A nanobody against the C-terminal domain of DnaA

A lysine in a loop between two helices of the target lay amid the surface addressed in this work, with a phenylalanine and a threonine following it in the chain. The target was a bacterial protein from Pseudomonadota containing the C-terminal domain of the chromosomal replication initiator DnaA, and the binder was a nanobody. None of the designs was made or assayed, so every structure and binding effect below is a computed prediction.

The target sequence was: MKEYIFKQYTENICTHLGIESSDLFVKSREAGVVEARQLLFYLCHDKRQMKFTEIKSYADKVGLVQDVSNIAHAVHSFKAKVDKDPDLLHIIQKLNKIEH

The starting nanobody was: EVQLLESGGGLVQPGGSLRLSCAASGRTISNYALAWFRQAPGKERELVSEIISDGYTYYADSVKGRFTISRDNSKNTLYLQMNSLKPEDTAVYYCNADYVDDGEVIDYWGQGTLVTVSS

Co-folded model of the target and the binder:
């Protein structure tokens, strides 16, 4: 169930950004890709109560190798953006729809 | 193997405080991600708070500002300080420790300790 949700968030984010999931999982320091990965981790943790270690496990399986610490800091960084920008809340609500 | 044992639960009036402890044995847990979950009657288990090995902490919005998670690596013990308790905090509280090994989550759970907040 949680792995399915992780994959669904990935698909929703990629559709929203007009990119392929492989683009999201490439180690890139481009701000848009970094922010998209932060959003993925944030949705998993904040909206679905996945532990940072669970998120790491699912990310590992798609080739996105990140330390638990990096995942935690990504979630923290994105939460701070949400607190400052109410327009992000609208986007988060749209992306949080999960199909059966 | 790791064995986790919670203690410190009990009956408390609204506005009161409790301190939960989770003693770990079998292995040191200093490199583990640690968490408290709770489960109220008729509800799903929910994440309350989380602390990872570098010290970063997370709190669910419902407990933020009232609960404090901490760890004492020298005692191999996880704590949850619960202040300003509300009836909505009534639940069985579970200690959890995990780490990722070769892409897989290896996790351990305690048996739980009951917290009842009632006037």

Residues are numbered sequentially along each chain, without an antibody numbering scheme. In the starting model, the target's lysine, K51, was met by the binder's F37 in the framework, E50 in CDR2, and N96 and D98 in CDR3. CDR2 also covered the target's H45 and F52 and the helix running through V68 to H76, while CDR3 lay along T53 to S57. A script chose the swaps, and each step applied them to the best design so far.

The first step, Y58->W in CDR2, left the nanobody a stronger binder in prediction. The tyrosine had rested against the target's H45, whereas the tryptophan reached both H45 and F52, and the binder's V100 gained contact with the target's S57. The broader indole ring probably covered this aromatic patch more fully. The swap was kept.

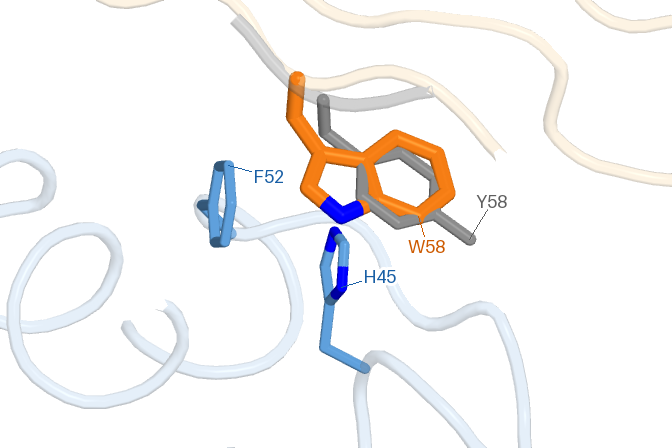
Y58->W beside the target's H45 and F52, with the old side chain in gray, the new one in orange and target residues in blue. These views use one predicted model apiece and draw its polar contacts as dashes; a bond that most other predictions lack is treated as absent in the text.

The V105->D variant in CDR3, set against the best design so far, was a weaker predicted binder. The valine had lain against the target's E54, while the aspartate hydrogen-bonded to S57. Although the binder's D107 gained a salt bridge to K51, its V100 lost the target's K56 and S57, and its G103 lost a backbone hydrogen bond to S57. A carboxylate may have been unwelcome beside the acidic E54, unsettling the loop. Valine stayed.

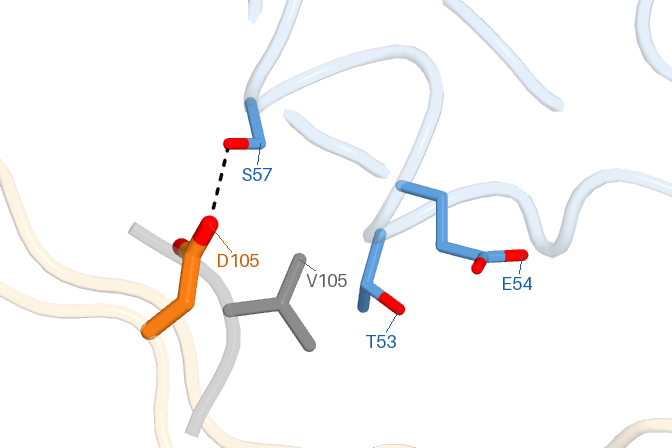
V105->D with the target's T53, E54 and S57.

The next step paired D54->S in CDR2 with D98->L in CDR3, and the predicted result was, in short, far worse. The binder's D54 had only grazed the target's S69, but D98 had formed a salt bridge with K51 and a hydrogen bond with T53, neither of which a leucine side chain can make. The variant could not be placed reliably on the target and was dropped. Losing D98 was the likelier cause, though this step did not separate the swaps.

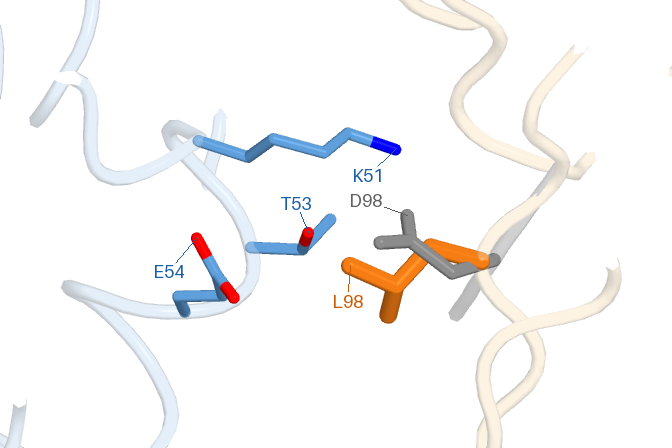
D98->L, laid onto the earlier design's pose, with the target's K51, T53 and E54.

Relative to the best design so far, Y56->E in CDR2 with N96->R in CDR3 seemed, in the model, to strongly disfavor complex formation. The tyrosine had covered the target's F52 and A72, and the asparagine had hydrogen-bonded to K51. No dependable binding arrangement emerged, and the pair was discarded. An acid against a nonpolar patch and an arginine beside a lysine could each have contributed.

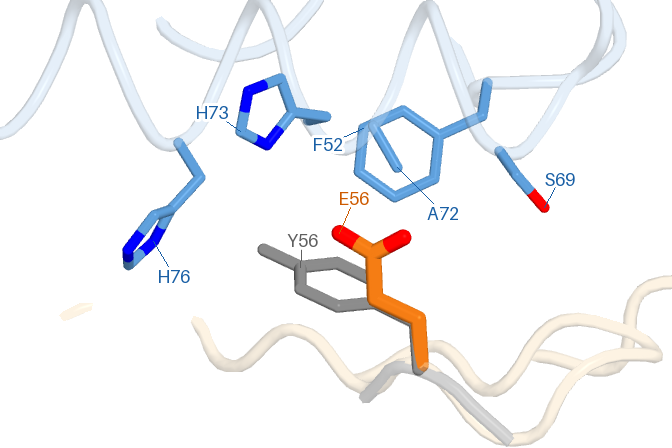
Y56->E, laid onto the earlier design's pose, with the target's F52, S69, A72, H73 and H76.

For A33->V in CDR1, computed binding was stronger than that of the best design so far. The alanine had scarcely reached the target's K51 and T53, whereas the valine sat against T53 and V68. The binder's I52, Y56 and V105 also gained contact with the target's F52, H76 and T53, respectively, although V100 lost S57. The branched side chain appeared to fill a small gap, and it was carried forward.

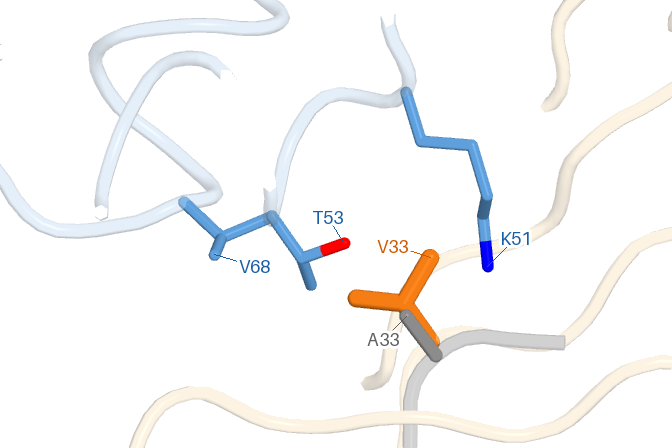
A33->V with the target's K51, T53 and V68.

With V100->L and G103->L, both in CDR3, the binder was predicted to grip the target about as well as before. L100 added the target's S57 to the valine's contacts with T53 and K56. L103 preserved the backbone hydrogen bond to S57 and reached the target's D60 and K61. Elsewhere, the binder's D61 formed a salt bridge with the target's K79, while V33 lost T53. Extra contact over this polar surface apparently brought no net benefit, and neither leucine was adopted.

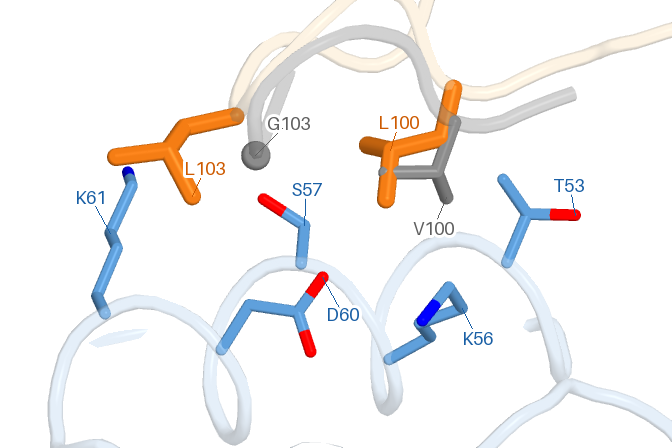
V100->L and G103->L with the target's T53, K56, S57, D60 and K61.

V100->H alone, in the same loop, left a weaker binder by prediction. The histidine retained the target's K56, touched S57 and hydrogen-bonded to D60, but gave up T53, and the binder's V105 came away from the target's E54. An exposed hydrogen bond competes with water and may not have repaid the lost packing. The swap was rejected.

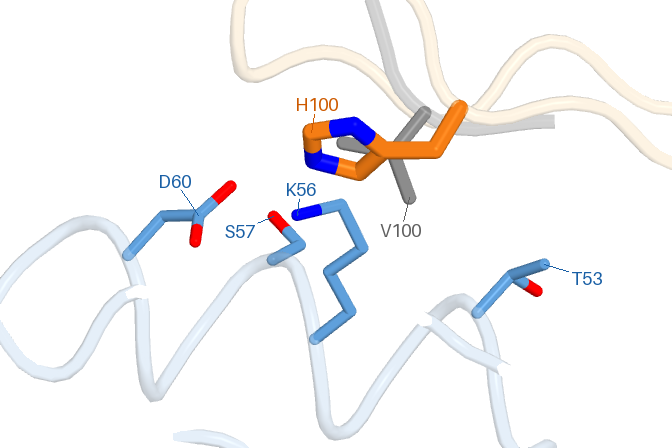
V100->H with the target's T53, K56, S57 and D60.

The variant carrying V100->I and V105->L in CDR3 was modelled as a roughly equivalent binder. I100 exchanged the target's T53 for S57 while keeping K56, and L105 lay against T53 and E54 as the valine had. The binder's G103 lost its hydrogen bond to S57, and its D61 again paired with K79. Both positions seemed to tolerate a slightly larger aliphatic side chain without profiting from it, so the valines remained.

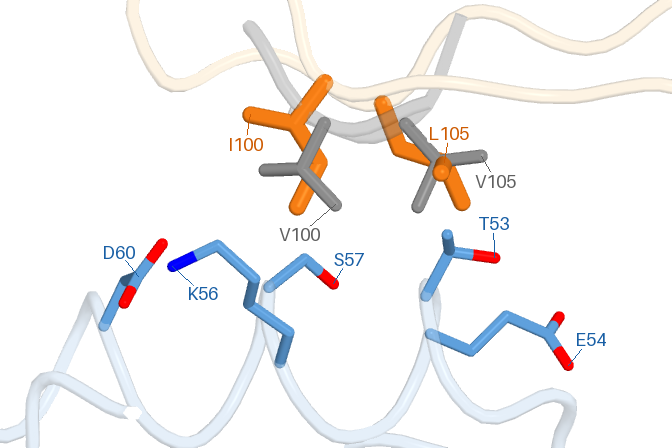
V100->I and V105->L with the target's T53, E54, K56, S57 and D60.

The predicted effect of N96->R on its own, in CDR3, could be summed up as worse. The asparagine had hydrogen-bonded to the target's K51, whereas the arginine merely lay against it. The binder's L47 gained contact with K51 and its E50 formed a salt bridge to it, but these gains evidently did not offset trading a hydrogen-bond acceptor for a like charge. Asparagine was retained.

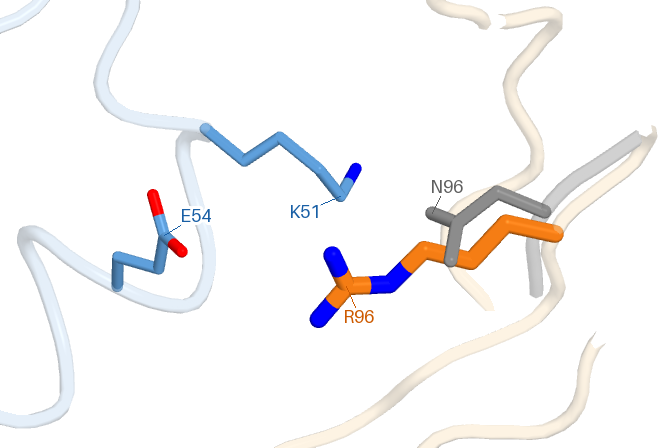
N96->R with the target's K51 and E54.

E50->R in CDR2 appeared, computationally, to disfavor the complex severely. The glutamate had hydrogen-bonded to the target's H45 and to the backbone of F52, while lying against K51 and F52. With arginine, no credible placement was found. The longer, positive side chain presumably could not accept those hydrogen bonds and was repelled by K51. The swap was discarded.

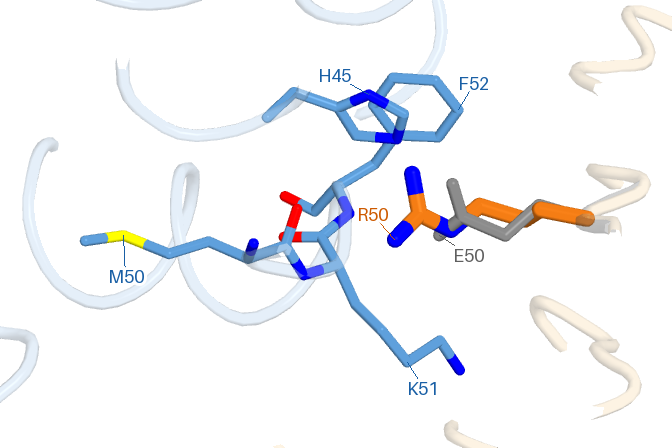
E50->R, laid onto the earlier design's pose, with the target's H45, M50, K51 and F52.

When Y56->D in CDR2 was combined with D98->T in CDR3, predicted binding fell far below that of the best design so far. D56 hydrogen-bonded to the target's H76 but abandoned F52 and A72. T98 still touched K51 and hydrogen-bonded to T53, but the salt bridge was gone. New contacts from the binder's T57 and W58 to H76, and from D61 to K79, did not rescue the variant, which was dropped. Either the missing ring or the missing charge could have been responsible.

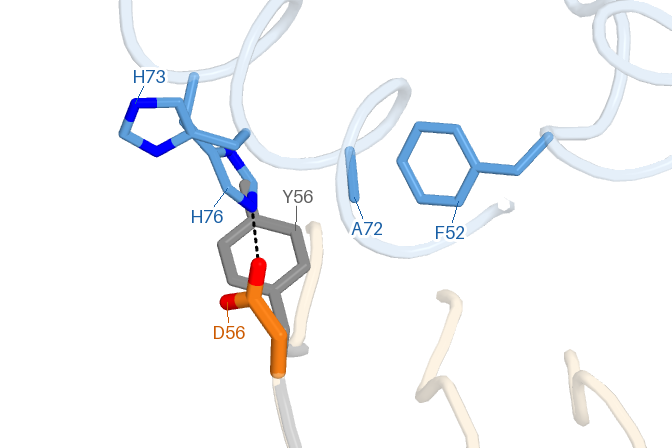
Y56->D with the target's F52, A72, H73 and H76.

With Y56->H and W58->L in CDR2, the modelled grip on the target was much poorer. H56 lay against the target's H73 and H76, having left F52 and A72, and the binder's I52 lost V68. L58 still touched H45 and F52, though with less surface to offer than tryptophan. Shrinking both aromatic residues probably thinned the cover around F52, but their shares could not be separated. Neither swap was kept.

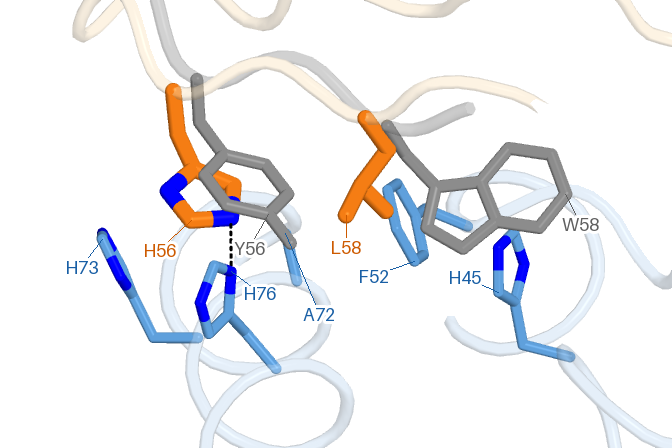
Y56->H and W58->L with the target's H45, F52, A72, H73 and H76.

D54->G together with W58->Y, again in CDR2, produced a much weaker predicted binder. The binder's D54 had by then been hydrogen-bonded to the target's S69, and glycine made no lasting contact. Y58 touched only H45, and Y56 also lost F52, although the salt bridge from D61 to K79 reappeared. Reversing the first step plausibly explained part of the loss, and the missing hydrogen bond or a more flexible loop may have added to it. The pair was rejected.

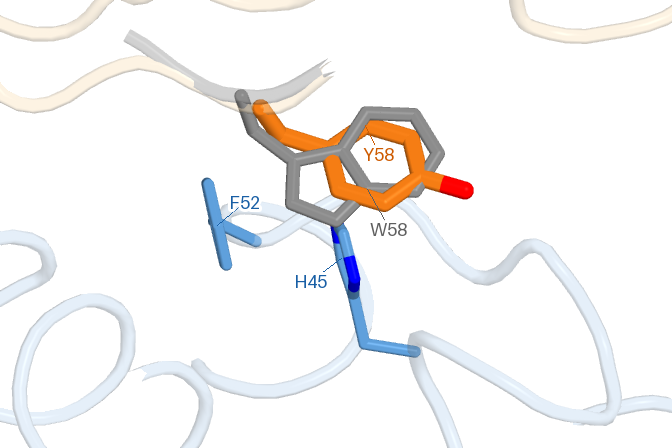
W58->Y with the target's H45 and F52.

The D98->F variant in CDR3, compared with the best design so far, was a far weaker binder in the calculation. The salt bridge to the target's K51 and the hydrogen bond to T53 were no longer possible, and no reliable complex was obtained. Because this swap came alone, it supported the inference from the leucine and threonine variants that the position called for a small acidic side chain. Aspartate stayed.

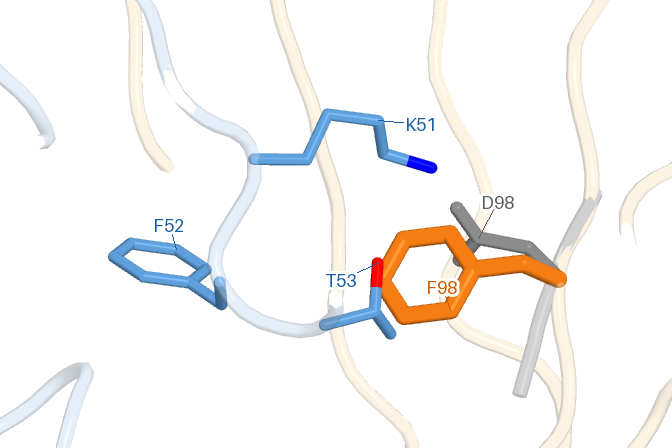
D98->F, laid onto the earlier design's pose, with the target's K51, F52 and T53.

The predicted verdict on N96->Y in CDR3 was, briefly, much worse. The tyrosine still hydrogen-bonded to the target's K51 and also lay against it, but the binder's D98 lost its salt bridge to that lysine. The ring may have crowded K51 away from its partner, so preserving the local hydrogen bond was not enough. The swap was dropped.

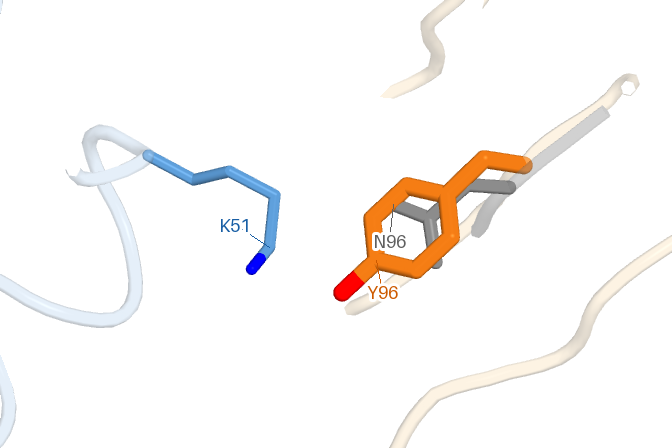
N96->Y with the target's K51.

Relative to the best design so far, A35->E in CDR1 with S53->V in CDR2 seemed to favor the modelled complex. The alanine had hardly met the target's K51, whereas the glutamate lay against it, bringing negative charge near the lysine although no salt bridge was seen. Neither serine nor valine at binder position 53 made sustained contact with the target. E35 offered the readier explanation, but an indirect effect of V53 could not be excluded. Both were carried forward.

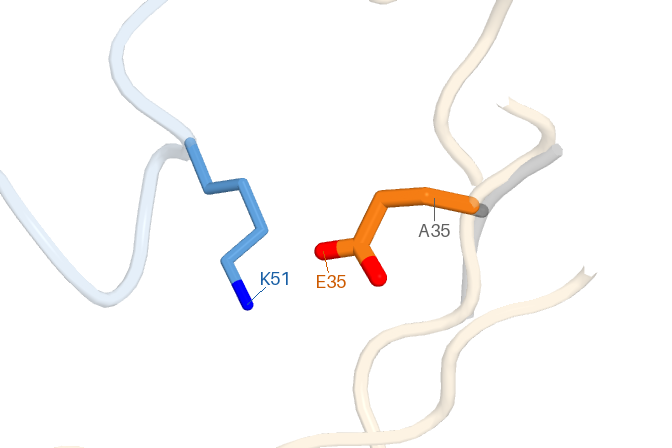
A35->E with the target's K51.

For W58->E in CDR2, expected binding was far weaker than that of the best design so far. The glutamate still touched the target's H45 and F52 and formed a salt bridge with K79. However, the binder's Y56 lost F52, and its K64 came close to the like-charged K79. A charge pair at the rim was apparently a poor substitute for the broad ring, and tryptophan was retained.

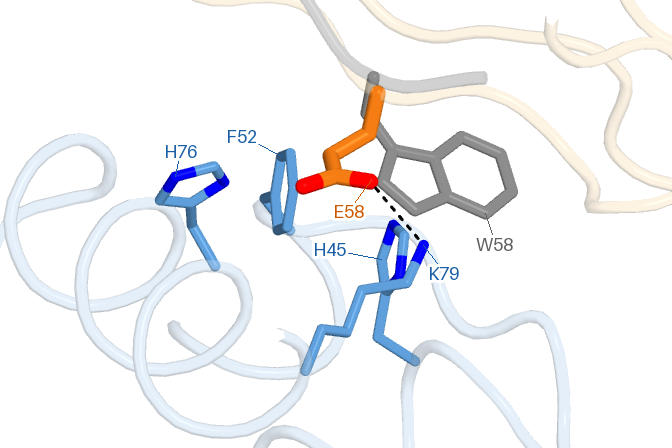
W58->E with the target's H45, F52, H76 and K79.

The best design overall carried A33->V, A35->E, S53->V and Y58->W. It was predicted to bind far better than the starting nanobody, and its interface was modelled with confidence.

Its sequence was: EVQLLESGGGLVQPGGSLRLSCAASGRTISNYVLEWFRQAPGKERELVSEIIVDGYTWYADSVKGRFTISRDNSKNTLYLQMNSLKPEDTAVYYCNADYVDDGEVIDYWGQGTLVTVSS

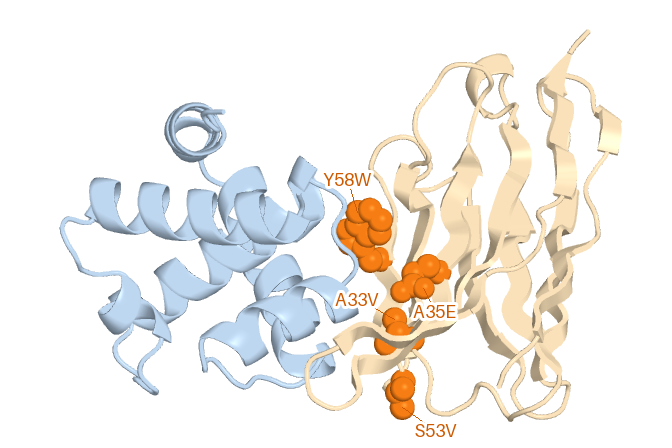
The whole final complex, with the target in pale blue, the binder in pale orange and side chains that differ from the start as orange spheres.

Taken together, the predictions favored an acidic and polar setting for the target's K51, formed by the binder's D98, N96 and E50, with E35 as a probable help and F37 alongside. Around the target's F52 and H45 they favored broad aromatic cover, with tryptophan at binder position 58 and probably tyrosine at 56, which was never changed alone. A small branched side chain at binder position 33 suited the target's T53, and aliphatic residues at 100 and 105 suited the helix beyond it, with no evident gain from enlarging them. The predictions argued against positive charge or bulky rings in place of the polar residues around K51, against removing the charge of D98, and against giving up packing for hydrogen bonds or salt bridges at the edge of the site.